# Designing a minibinder for an AlpA family transcriptional regulator

The target was an AlpA family transcriptional regulator from Actinomycetota: MAPQVELDDLLDAEQVAEVLGLSSRGAVSVYRRRYSDFPAPVLERSSGRCQLWARADVVAWGRSRQR

The starting binder was: QSIYEMPFDEVVDLMLAFAPNPEDRDRFVDAVEEMVREGRALLRRDPGSRATLTVQITPTPDGDIVFVLTVRTSSGEVRTFEVTFRNLGRLLSQ

A model of the two together, with the target as the first chain:
Amino acid sequence: MAPQVELDDLLDAEQVAEVLGLSSRGAVSVYRRRYSDFPAPVLERSSGRCQLWARADVVAWGRSRQR
Amino acid sequence: QSIYEMPFDEVVDLMLAFAPNPEDRDRFVDAVEEMVREGRALLRRDPGSRATLTVQITPTPDGDIVFVLTVRTSSGEVRTFEVTFRNLGRLLSQ
């Protein structure tokens, strides 16, 4: 089986910040620590440097946080 | 129509089955990130196009496993990168 994913559905930290309206990719790290329900990356290096998120997870979390 | 139902869990599961140690996992993650970055650069040059990442798993006669990552755009651009994991063949040969 050959798994396939659309690139628009894999987000790096910069794109996560854009989706959530955050100031920078650094804010993503802060949010990840601050909010225990912040989505976990679907791919991450053991060091935590290279991180990719599913767009659906980030969008769903962002909606749950709206006022 | 939803490609989102190709669960990324399957990608992770296959990776763990074939490359269980952290070093090989990191090499795969790095390759995926690079292909995503290249694919997004292609999309910026061709607005309105779409891109997919496909991962093919190919055993070699020597028992190694090659992950062939392919980014293909709707405009016809293709980029390919290979990651080889040594000694994974013993897991498949059992």

All structures and binding effects here were computed, and experiments would be needed to confirm them.

## Helix 1 and the target's Leu43 patch

The first mutant, p.Phe8Tyr with p.Glu10Arg and p.Arg40Glu, was predicted to bind worse than its parent, the starting design. It could not be placed reliably on the target. In the parent, Phe8 lay against target Val5, Leu10, Val42 and Leu43, while Arg40 formed hydrogen bonds and a salt bridge to target Asp8. Charge reversal at position 40 may have been costly.

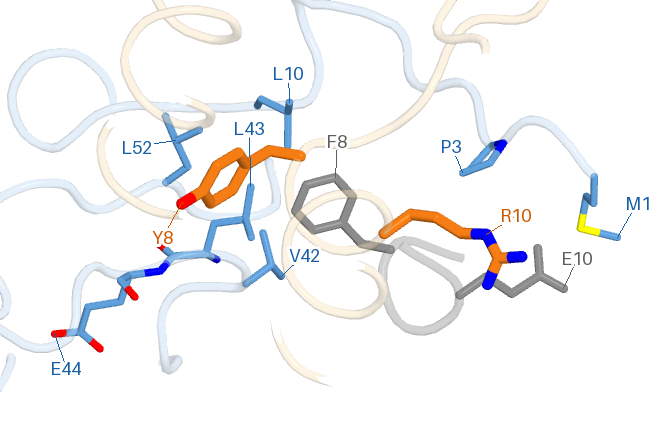
The p.Phe8Tyr and p.Glu10Arg mutations, overlaid on the parent's pose near target Leu10, Val42 and Leu43, with old side chains gray, new ones orange and target residues blue. These views use one predicted model apiece and draw its polar contacts as dashes; the text counts only contacts that most of the models share.

Combining p.Met6Gln and p.Phe28Met left predicted affinity about the same. Binder position 6 lost its contact with target Gln4, and position 28 its contact with Leu43, suggesting that neither was essential. The parent was retained.

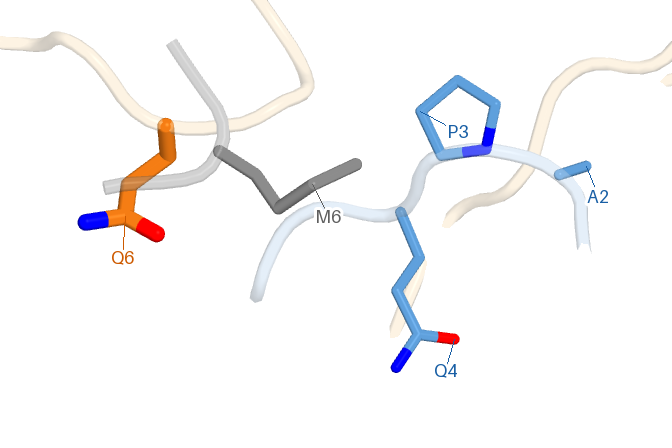
The p.Met6Gln mutation beside target Ala2, Pro3 and Gln4.

With p.Tyr4Leu, p.Phe8Tyr and p.Glu33Ser, the calculation again showed no clear preference, and the parent stayed. Tyr8 met target Val5 and Ala54, Ser33 only grazed Cys50 and Leu52, and Leu4 made no stable contact. Tyrosine was thus tolerated at position 8 in this combination.

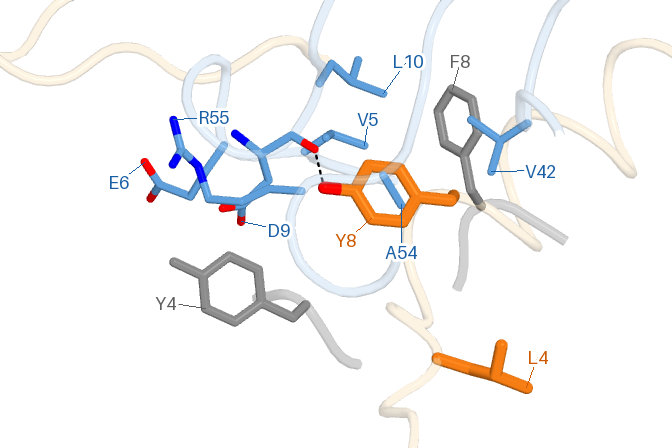
The p.Phe8Tyr and p.Tyr4Leu mutations near target Val5, Leu10 and Ala54.

## Helix 2 and the target's Leu10–Gln15 segment

The pair p.Glu33Leu and p.Val36Arg gave a better predicted binder, which became the parent. Leu33 added target Leu52 to the existing Cys50 contact. Where Val36 had hardly reached the target, Arg36 rested against Leu7 and Leu52, formed a salt bridge with Asp12, and hydrogen-bonded to Gln15 and the Leu10 backbone. Arginine's long aliphatic stem and charged tip plausibly suited this mixed surface, although binder Arg40 gave up its hydrogen bonds to the target backbone.

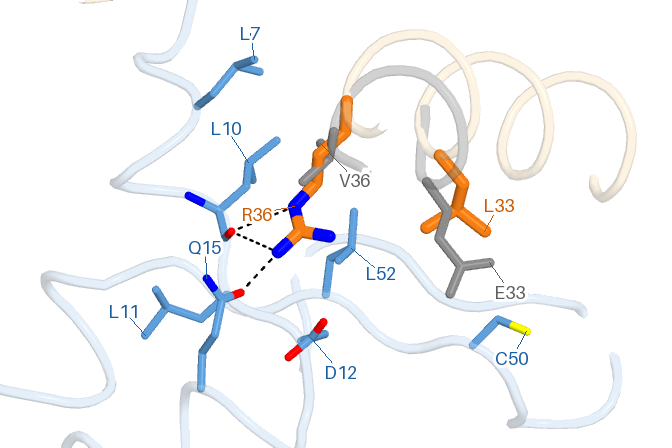
The p.Val36Arg and p.Glu33Leu mutations with target Leu10, Asp12, Gln15 and Leu52.

## Helix 1 and the surface around target Val42

Predicted affinity was higher with p.Asp9Tyr alone, and the mutation was kept. Asp9 had made no lasting contact, whereas Tyr9 lay across target Val5, Leu10, Val42 and Ala54. Covering this nonpolar patch with an aromatic ring was the likely benefit.

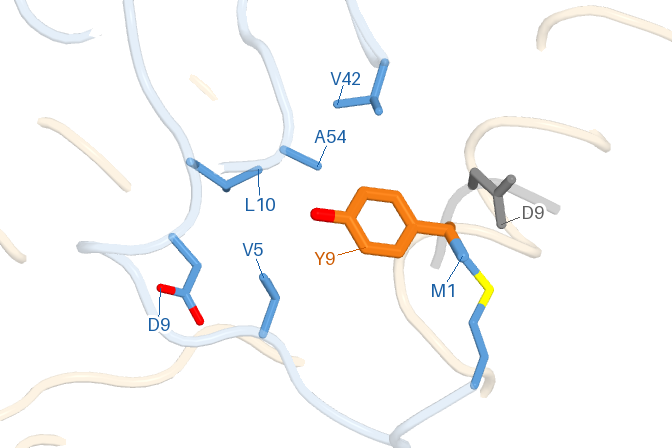
The p.Asp9Tyr mutation among target Val5, Leu10, Val42 and Ala54.

## Contacts along the target's Leu43–Ser46 loop

The mutant carrying p.Val12Gln, p.Asp26Leu and p.Leu33Gln was strongly disfavored by the calculation and was dropped. No dependable binding pose emerged. Leucine could not reproduce Asp26's salt bridge to target Arg45 or its hydrogen bonds to Ser46, and polar glutamines replaced the nonpolar residues facing target Leu43 and Leu52. Any of these changes could have contributed.

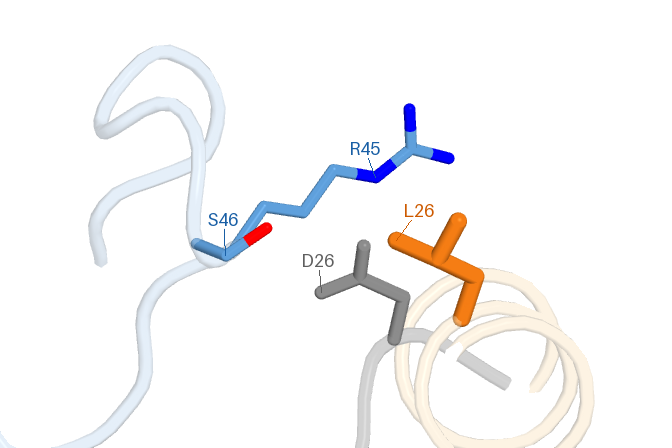
The p.Asp26Leu mutation beside target Arg45 and Ser46.

## The target's N-terminus and Asp12 region

Together, p.Glu5Asn, p.Thr54Ser and p.Pro59Val were predicted to bind better and were carried forward. Asn5 brushed target Pro3, Ser54 touched Gln4 as threonine had, and position 59 remained out of contact. The contacts offered no clear explanation.

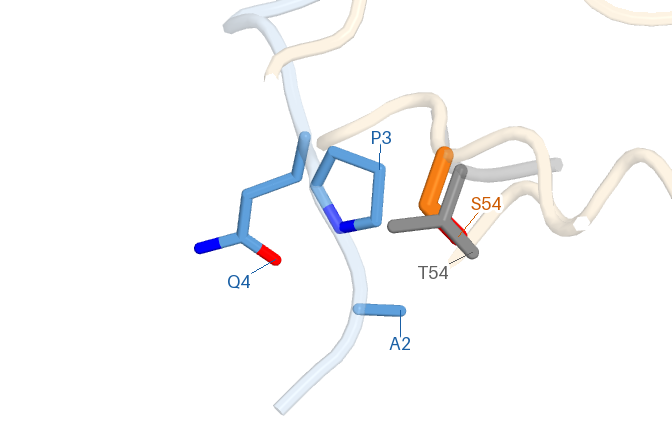
The p.Thr54Ser mutation near target Ala2, Pro3 and Gln4.

Introducing p.Val11Leu, p.Arg36Leu and p.Leu43Phe produced a much poorer predicted binder, which was discarded. Its position on the target was uncertain. Binder residues 11 and 43 had no consistent target contacts in the parent, so suspicion fell on the loss of Arg36, whose polar bonds leucine could not make.

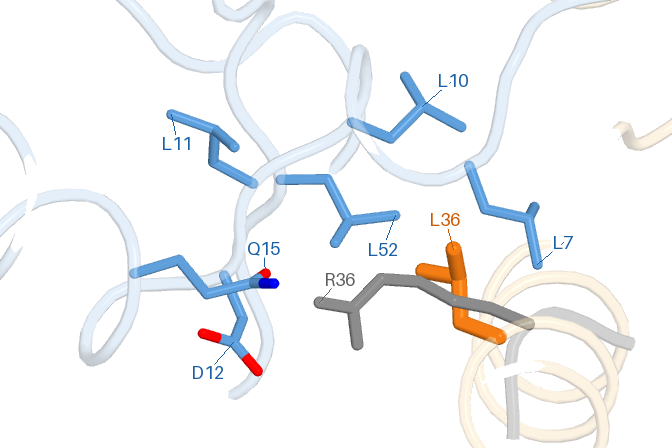
The p.Arg36Leu mutation near target Leu10, Asp12 and Gln15.

A mutant with p.Ser2Ile, p.Met6Leu and p.Phe81Val was expected to be a stronger binder and became the parent. Leu6 skimmed target Pro3 just as methionine had, and the other positions made no regular contact. The interface did not reveal why.

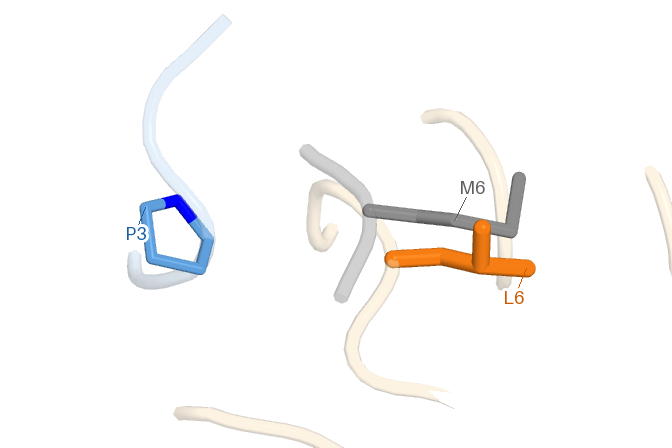
The p.Met6Leu mutation beside target Pro3.

## Helix 2 from target Arg45 to Gln15

Predicted affinity was far lower with p.Val29Ile, p.Leu33Glu and p.Arg36Val, so the parent stood. Ile29 reached more of the target, adding Leu43 and Cys50, but Glu33 lost Leu52 and Val36 retained only Leu7. The missing arginine bonds probably outweighed any gain in packing.

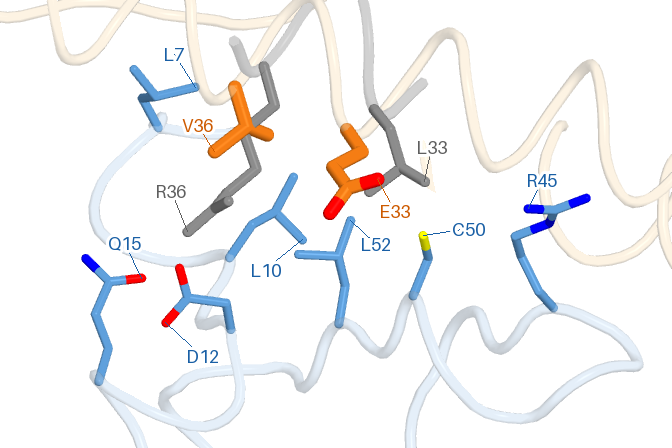
The p.Arg36Val and p.Leu33Glu mutations with target Leu7, Asp12, Cys50 and Leu52.

The calculation also strongly disfavored p.Asp26Glu with p.Arg36Glu, and neither was kept. Glu26 held a hydrogen bond to the target Ser46 backbone but lost the Arg45 salt bridge, despite its unchanged charge. Glu36 touched only target Leu52 and placed a negative charge near Asp12, where repulsion was plausible.

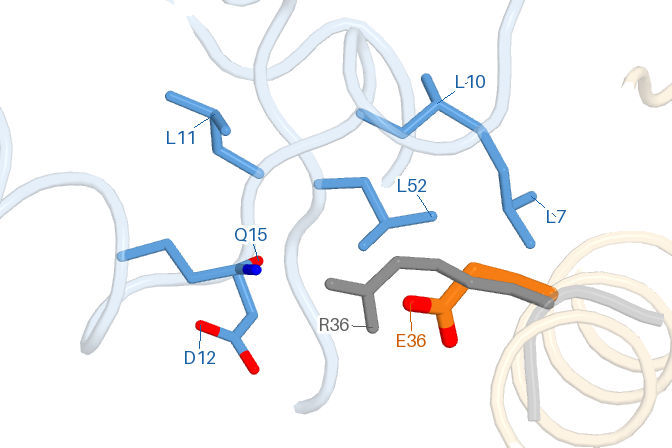
The p.Arg36Glu mutation near target Asp12, Gln15 and Leu52.

The combination of p.Val12Ile, p.Val29Ala and p.Asp30Glu was expected to be a weaker binder and was set aside. Ile12 made only glancing contact with target Val42 and Leu43, and Ala29 traded Glu44 and Arg45 for Leu43. Glu30 preserved its salt bridge to target Arg45, but binder Asp26 lost its own. The fit along this loop appeared sensitive even to modest changes in size.

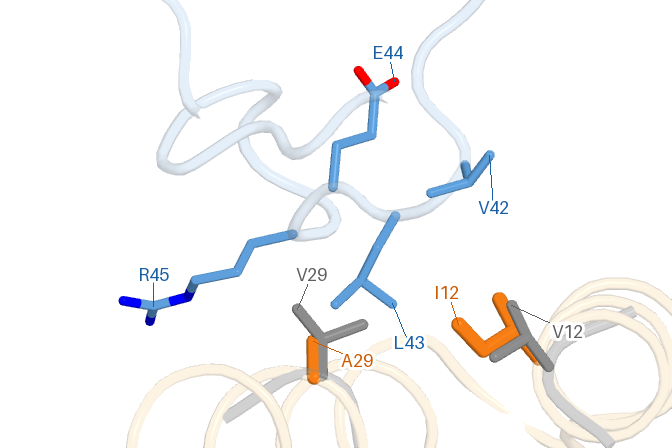
The p.Val29Ala and p.Val12Ile mutations along target Val42, Leu43, Glu44 and Arg45.

With p.Pro7Arg and p.Arg40Glu, the binder was predicted to bind worse, leaving the parent in place. Position 7 exchanged packing against target Met1 for a faint contact with Pro3, and Glu40 lost the hydrogen bond to Gln15. As in the first mutant, a carboxylate at position 40 may have suited this acidic region poorly, though it was never tested alone.

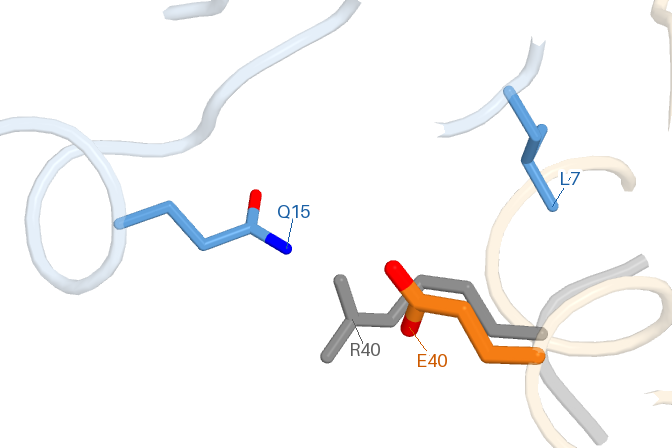
The p.Arg40Glu mutation beside target Leu7 and Gln15.

## Strand 1 and its neighboring helices

On its own, p.Leu53Glu made a far poorer predicted binder and was rejected. Leu53 had paired with target Val5 through a backbone hydrogen bond. Glu53 lost that bond and lay against Leu7, while binder Tyr9 lost its Val5 contact. A polar side chain here apparently disturbed the pairing between binder and target strands.

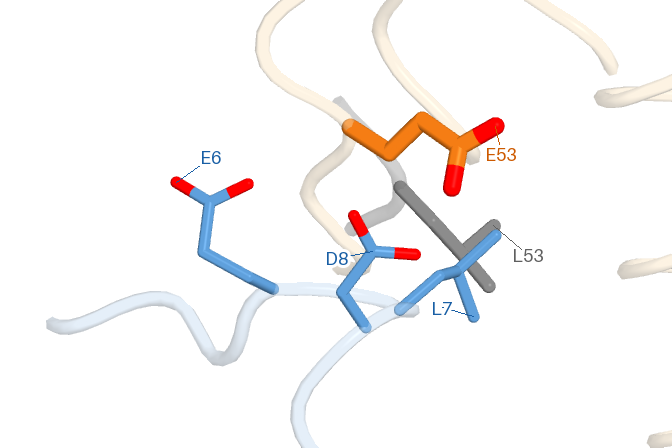
The p.Leu53Glu mutation near target Glu6, Leu7 and Asp8, with the parent overlaid on the new pose.

For p.Arg36Lys, p.Leu53His and p.Ser54Ala, predicted affinity was much lower, and the parent remained. The binder shifted: His53 paired with the backbone of target Leu7 instead of Val5, Ala54 loosened its contact with Gln4, and Tyr9 left Val5 and Leu10. Lys36 still hydrogen-bonded to target Leu10 and Gln15 but lacked the Asp12 salt bridge. With the strand pairing also altered, lysine's share of the loss was unclear.

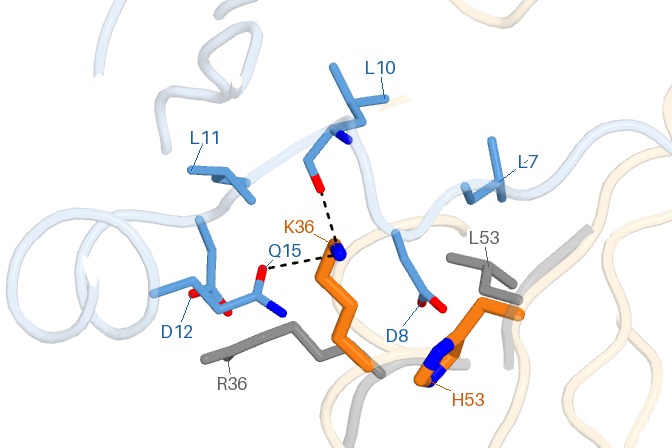
The p.Arg36Lys and p.Leu53His mutations near target Leu7, Asp8, Asp12 and Gln15, with the parent overlaid on the new pose.

The p.Arg36Asp and p.Val55Thr mutant was disfavored by the calculation and was not retained. Asp36 scarcely reached target Leu7, and Thr55 had no stable contact. Binder Arg40 regained hydrogen bonds to the target's Leu7 and Leu10 backbone, perhaps compensating in part for the missing Arg36.

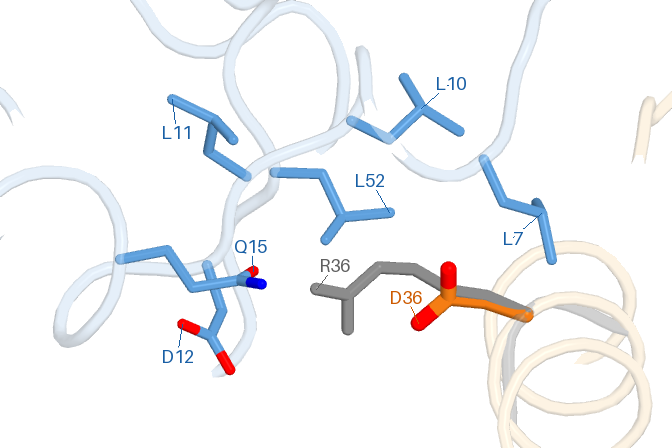
The p.Arg36Asp mutation near target Leu7, Leu10 and Asp12.

Pairing p.Leu6His with p.Leu33Ala gave higher predicted affinity, and both were kept. His6 settled against target Val5, and binder Pro7 and Phe8 gained contacts with Pro3, while Tyr9 exchanged Val5 for Ala54. Ala33 lost target Leu52 and only brushed Cys50. Leucine at position 33 was therefore dispensable here, and the gain may have come from the rearranged packing around helix 1.

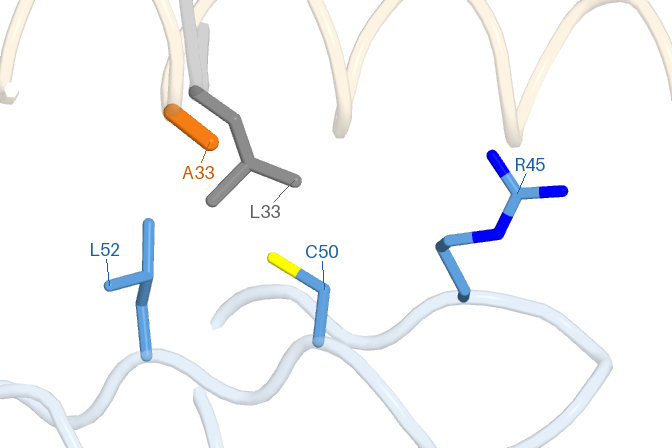
The p.Leu33Ala mutation near target Arg45, Cys50 and Leu52.

## The whole interface

This last mutant was the best design overall, predicted to bind far better than the starting one, with a confidently modelled interface: QIIYNHPFYEVVDLMLAFAPNPEDRDRFVDAVAEMRREGRALLRRDPGSRATLSVQITVTPDGDIVFVLTVRTSSGEVRTVEVTFRNLGRLLSQ

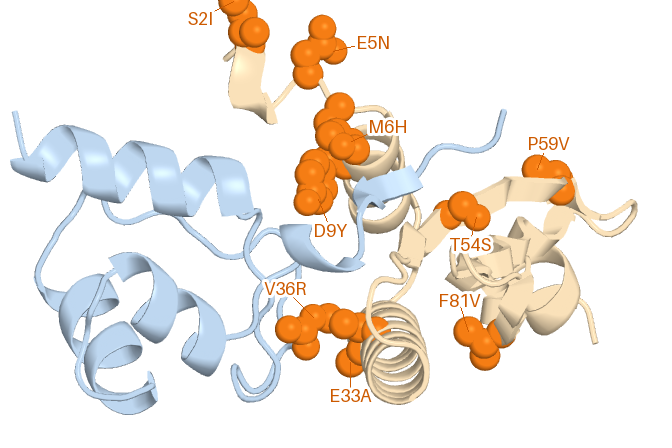
The final complex, with the target pale blue, the binder pale orange and side chains that differ from the start as orange spheres.

The predictions favored nonpolar cover for the target's hydrophobic surface. An aromatic ring at binder position 9 covered target Leu10, Val42 and Ala54, and was the only gain traced to a single mutation. Phe8 lay over target Pro3 to Val5, and Val12 and Val29 packed against Leu43. Strand 1 paired with the target backbone through binder Ala51, Leu53 and Val55, with leucine preferred at position 53.

The calculations also favored complementary charges: binder Arg36 for target Asp12, Gln15 and the Leu10 backbone, and Asp26 and Asp30 for Arg45, with Asp26 also engaging Ser46. Every mutant that replaced Arg36 had lower predicted affinity, although each carried other mutations. Position 33 could be small.

The changes to avoid, by these predictions, were polar residues at binder position 53 and, on the evidence of combined mutants, acidic residues at 36 or 40, replacement of Asp26, and weakened packing along the target's Leu43–Arg45 loop.